Scientist: The target is the large repetitive protein of Salmonella, possibly just one domain of it.

Target sequence: MKKLTSMELDLIAGSGIGLGDALEDVAEAIIEIAHGGDGGIALGEALDHAPAEHITHSGVTHDKDILNIDMISANMDMHDILFHHGNSAGLQKDLNALTADQRVHYDVHLGGYLAGPGTLFHDDVQVKKDPDILNIDTYSANLDRSEILSGHATPSDQTDINQLVHDHRTHYDVKEGKFVAGPGER

Starting binder: STKFEKIYLIAEIGLNLIMNNSDDADEAVEYFLSLVSTVKQAMGLDEEKVEKLKKEIIESAKKSDDLREVLGSAYKKLMEKAKKKEEEEKAAQ

All structures and binding changes here are computed, and none is confirmed by measurement.

Up, down or flat: how does glutamate in place of the binder's Asp66 affect predicted binding?

Colleague: Down, sharply. Asp66 sits in a loop and hydrogen-bonds to target His109. Glutamate keeps the charge but reaches farther, which may suit this spot poorly. The design has no reliable placement on the target, so its contacts are unknown.

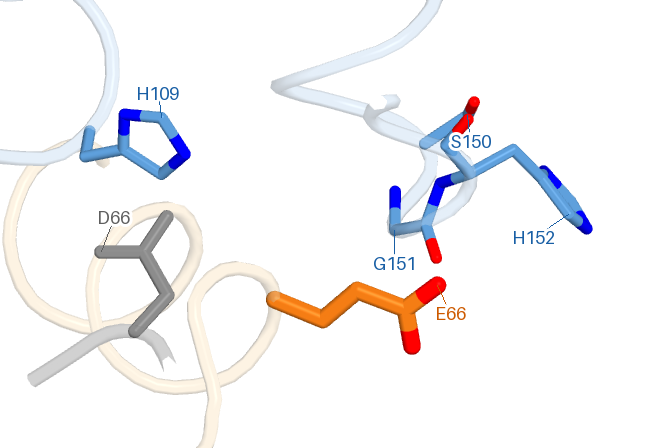
Glutamate replacing Asp66, overlaid near target His109 and Gly151, with the old side chain gray, the new one orange and target residues blue. The close-ups each come from a single predicted structure, whose polar contacts are dashed; a bond that most other predictions lack is treated as absent in the text.

Scientist: Are glutamate in place of Lys3 and tyrosine in place of Arg68 predicted to let the binder engage more strongly?

Colleague: No, far less strongly. Lys3, in helix 1, only grazes the target. Arg68, in helix 4, forms a salt bridge with target Asp107 and rests against His109. Tyrosine cannot supply that positive charge, though either mutation could explain why the binder finds no settled position.

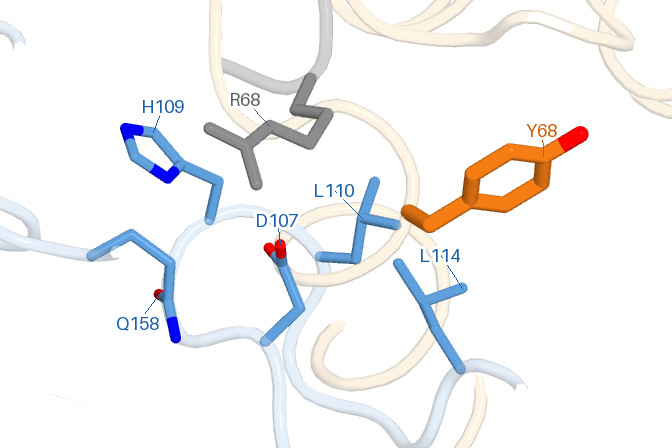
Tyrosine replacing Arg68, overlaid near target Asp107 and His109.

Scientist: Predicted gain, loss or no change from tyrosine in place of Asn16?

Colleague: A large loss. Asn16, in helix 1, lies against target Met71 and Leu114 and hydrogen-bonds to Asn75 and the Tyr113 backbone. No clear binding mode emerges with tyrosine, whose ring may be too bulky here.

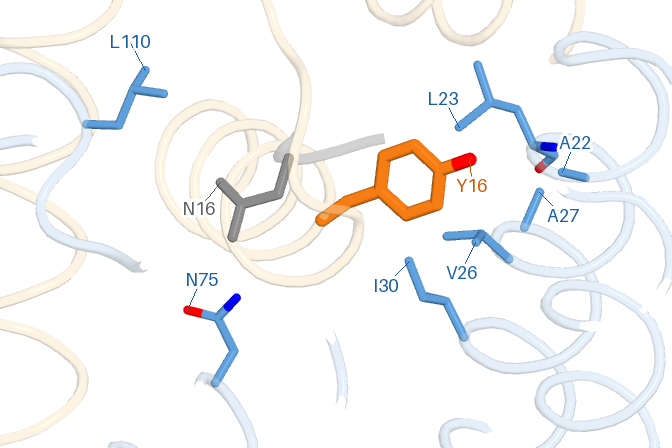
Tyrosine replacing Asn16, overlaid near target Asn75 and Leu110.

Scientist: Which way does predicted binding go with glycine in place of Phe4 and leucine in place of Arg68?

Colleague: Far down, with no dependable fit. Leucine also forfeits the salt bridge to target Asp107. Phe4 makes no lasting target contact, but glycine could loosen helix 1, so the blame cannot be assigned.

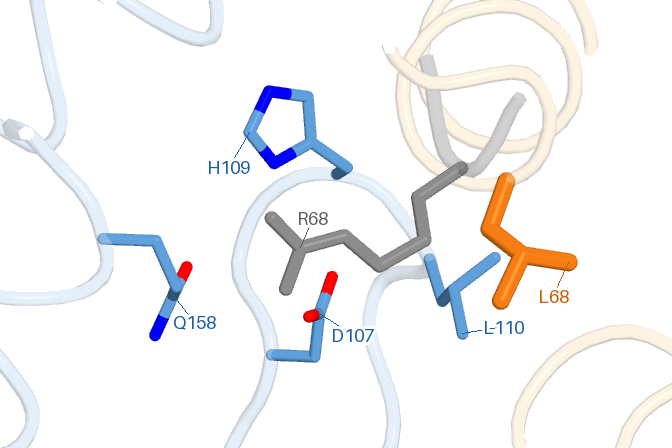
Leucine replacing Arg68, overlaid near target Asp107 and His109.

Scientist: Is glutamine in place of Asn20 expected to strengthen engagement?

Colleague: Yes. Asn20, in helix 1, only brushes target Met71, Leu114 and Ala115. Glutamine sits against Ala115 and hydrogen-bonds to its backbone, presumably because one extra carbon brings the amide within reach. Binder Asn21 also gains a hydrogen bond to target Lys64. This design becomes the baseline.

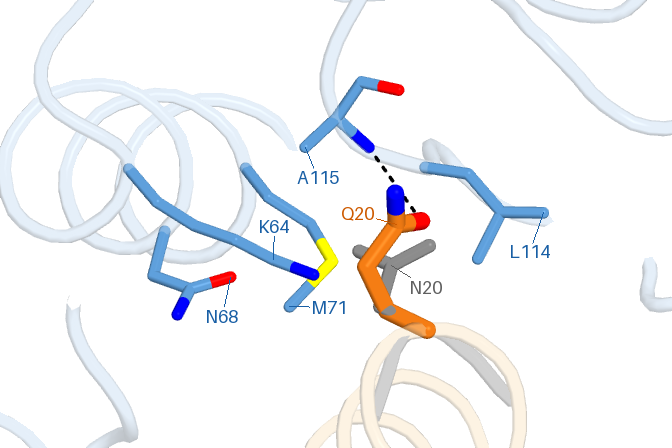
Glutamine replacing Asn20, near target Met71, Leu114 and Ala115.

Scientist: Does the prediction show gain, loss or no change from phenylalanine in place of that Gln20?

Colleague: A heavy loss, and the binder's position becomes uncertain. The ring cannot hydrogen-bond to the target's Ala115 backbone, and it may crowd the site too.

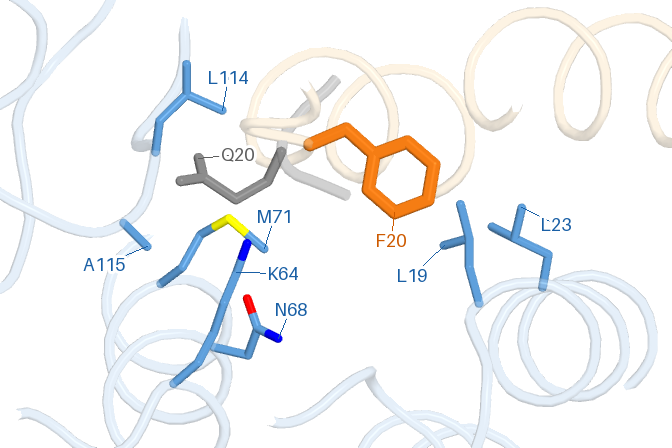
Phenylalanine replacing Gln20, overlaid near target Met71 and Ala115.

Scientist: Is modelled binding up, down or flat with valine in place of Met19?

Colleague: Up. Met19, in helix 1, touches target Leu110, while valine touches both Leu110 and Leu114. A compact, branched side chain seems to suit these leucines. Elsewhere, binder Arg68 picks up target Leu110, Glu69 meets His109, and Asn16 bonds to Asn75, while binder Asn21 loses its bond to Lys64. Val19 joins the baseline.

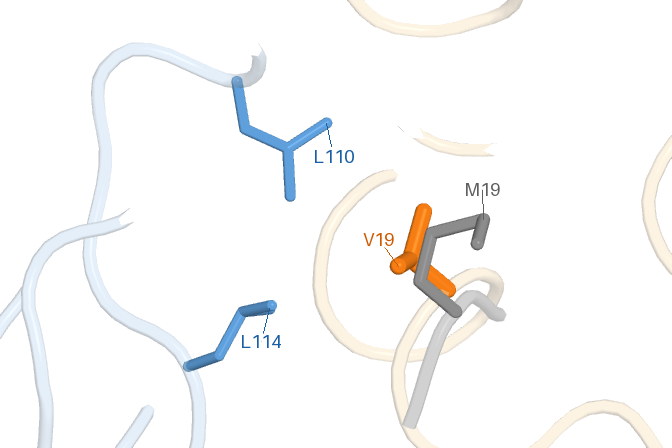
Valine replacing Met19, near target Leu110 and Leu114.

Scientist: On this baseline, is glutamate in place of Asp66 predicted to engage the target more strongly?

Colleague: No, much less strongly, again without a trustworthy placement. Asp66 now only skims target His109, so a lost hydrogen bond cannot explain both results. Aspartate may help shape the binder's loop, but the contacts leave that open.

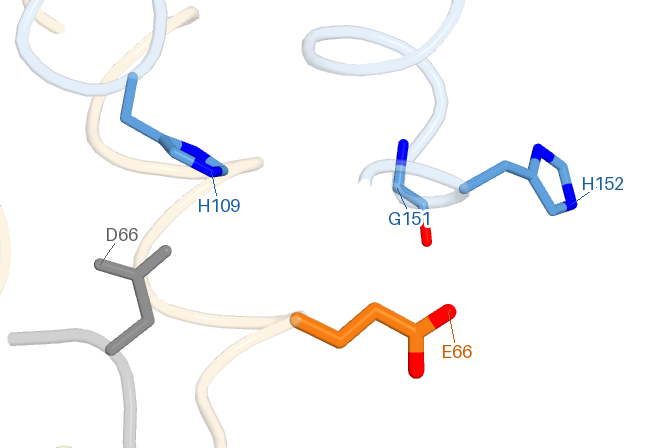
Glutamate replacing Asp66, overlaid near target His109, Gly151 and His152.

Scientist: Expected gain, loss or no change from tryptophan in place of Lys6 and histidine in place of Glu69?

Colleague: A large loss. Lys6, in helix 1, leans on target Ile33, and Glu69, in helix 4, on His109. Rigid rings may fit worse than these flexible chains, but the complex is poorly defined and neither mutation is isolated.

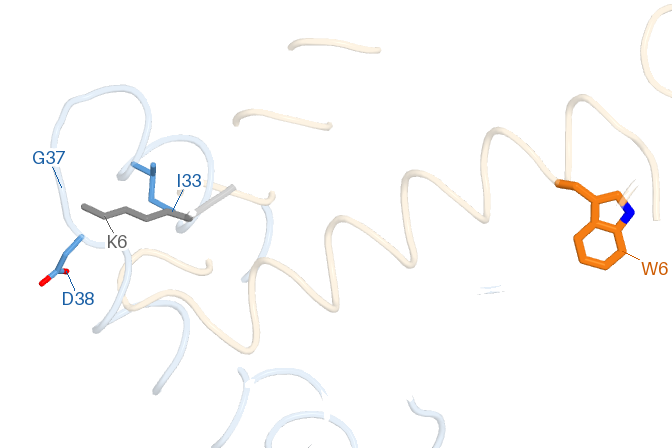
Tryptophan replacing Lys6, overlaid near target Ile33, Gly37 and Asp38.

Scientist: Do valine in place of Ile7 and asparagine in place of Gln20 move predicted binding up, down or neither?

Colleague: Down, a long way. Valine keeps Ile7's contacts with target Ile30 and Ile33. Asparagine loses the bond to the target's Ala115 backbone, and binder Tyr8 parts from target Phe83. The earlier comparison at position 20 implicates asparagine, though valine may contribute.

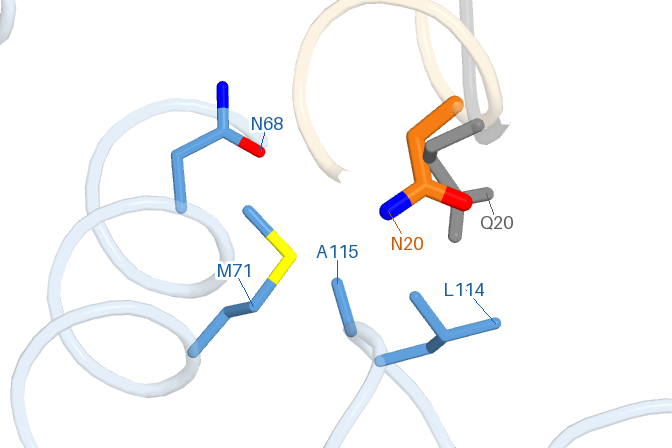
Asparagine replacing Gln20, near target Met71, Leu114 and Ala115.

Scientist: Will glutamine in place of Glu12 give stronger engagement in the prediction?

Colleague: Yes. Glu12, in helix 1, makes only glancing contact around target Asn75 and Gly111. Glutamine hydrogen-bonds to the target's Leu110 backbone. Its amide can donate a hydrogen bond where a charged carboxylate cannot, which probably helps. Nearby contacts shuffle, with binder Asn16 losing its bond to target Asn75. Gln12 is carried forward.

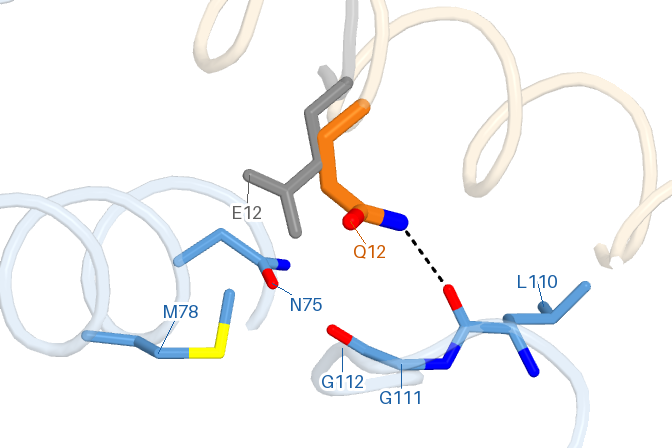
Glutamine replacing Glu12, near target Asn75, Leu110 and Gly111.

Scientist: Computed gain, loss or no change from valine in place of Ile18?

Colleague: A steep loss. Ile18, in helix 1, nestles against target Leu23. Valine holds no consistent target contact, and the binder shifts position. Isoleucine's extra carbon may be needed to anchor it.

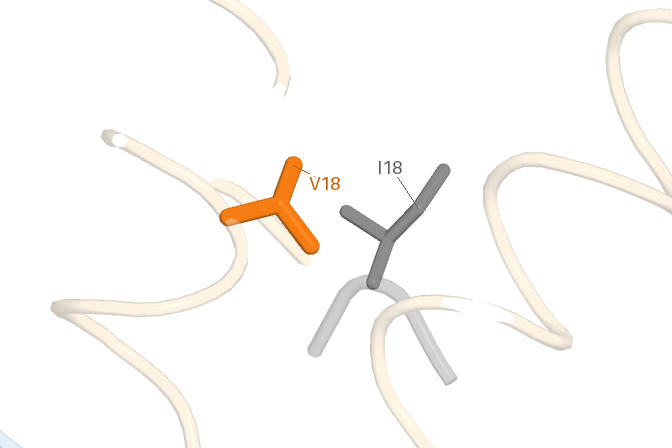
Valine replacing Ile18, with the old binder overlaid on the new pose and no target residue close enough to draw.

Scientist: Up, down or flat for predicted binding with phenylalanine in place of Glu5?

Colleague: Far down. Glu5, early in helix 1, lies against target Phe83. Pairing two aromatic rings sounds plausible, yet no convincing complex forms, and the contacts don't say why.

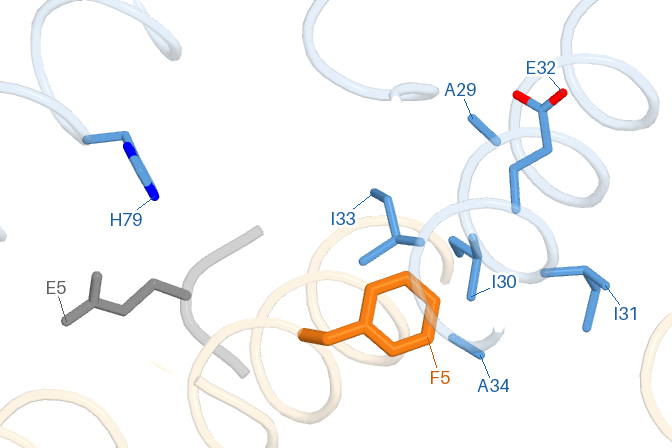
Phenylalanine replacing Glu5, overlaid near target Ile33 and His79.

Scientist: Should we expect stronger engagement from leucine in place of Asn16 and glutamate in place of Asp26?

Colleague: Yes, it is predicted to be stronger. Leucine gives up the bond to the target's Tyr113 backbone, keeps Met71 and Leu114, and adds contact with Asn75 and Leu110. This largely hydrophobic pocket may welcome leucine while being too tight for tyrosine. Binder Gln12 also gains a bond to the target's Gly111 backbone. Position 26, in helix 2, stays clear of the target, so leucine is the likelier cause, though it is not tested alone. Both enter the baseline.

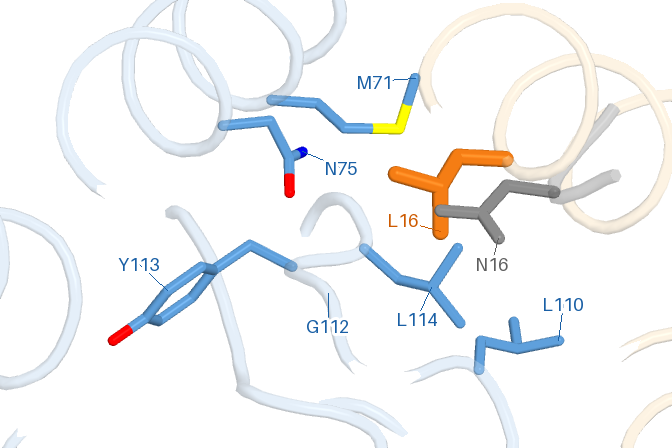
Leucine replacing Asn16, near target Met71, Asn75, Leu110 and Leu114.

Scientist: Gain, loss or no change in modelled binding from leucine in place of Ala42?

Colleague: A large loss. Ala42, in helix 2, is just within reach of target Ile30, Ile31 and Ala34. Leucine presses against all three, but binder Thr38 and Gln41 lose Ile31. Its bulk may prop the helices apart.

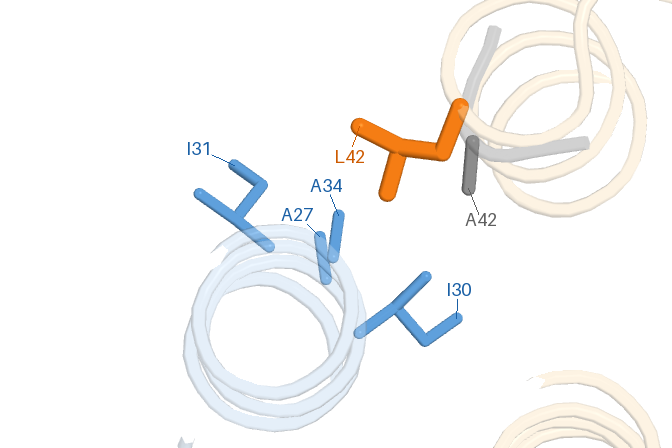
Leucine replacing Ala42, near target Ile30, Ile31 and Ala34.

Scientist: Which design is best overall?

Colleague: The one carrying Gln12, Leu16, Val19, Gln20 and Glu26. It is predicted to bind far better than the starting binder, with a confidently modelled interface.

Final sequence: STKFEKIYLIAQIGLLLIVQNSDDAEEAVEYFLSLVSTVKQAMGLDEEKVEKLKKEIIESAKKSDDLREVLGSAYKKLMEKAKKKEEEEKAAQ

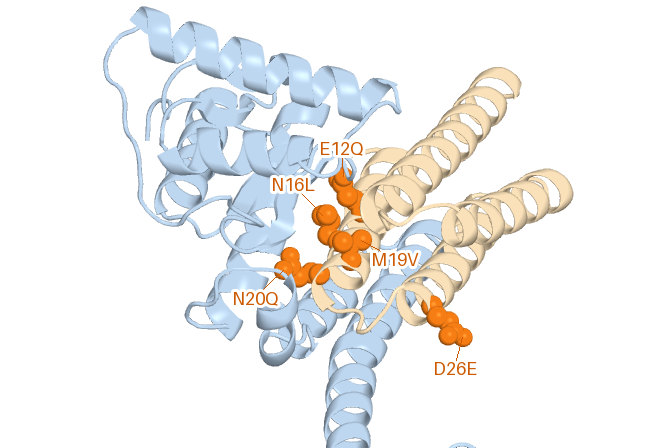
The final complex, with the target pale blue, the binder pale orange and the changed side chains as orange spheres.

Scientist: So what does this target want from a binder?

Colleague: The predictions favor a hydrophobic face on helix 1. Binder Ile7, Leu9, Ile10, Ile13, Leu17 and Ile18 cover the target's helices, while Leu15, Leu16 and Val19 gather around target Leu110. Glutamines at binder positions 12 and 20 supply amides that reach the target's backbone. Tyr31, Thr38 and Gln41 add support from helix 2, and Arg68 offers a positive charge to target Asp107.

They disfavor aromatic rings at binder positions 5, 16 and 20, shortening Ile18, lengthening Asp66 and putting leucine at 42. Replacing Arg68 also looks risky, though that evidence comes only from paired mutations.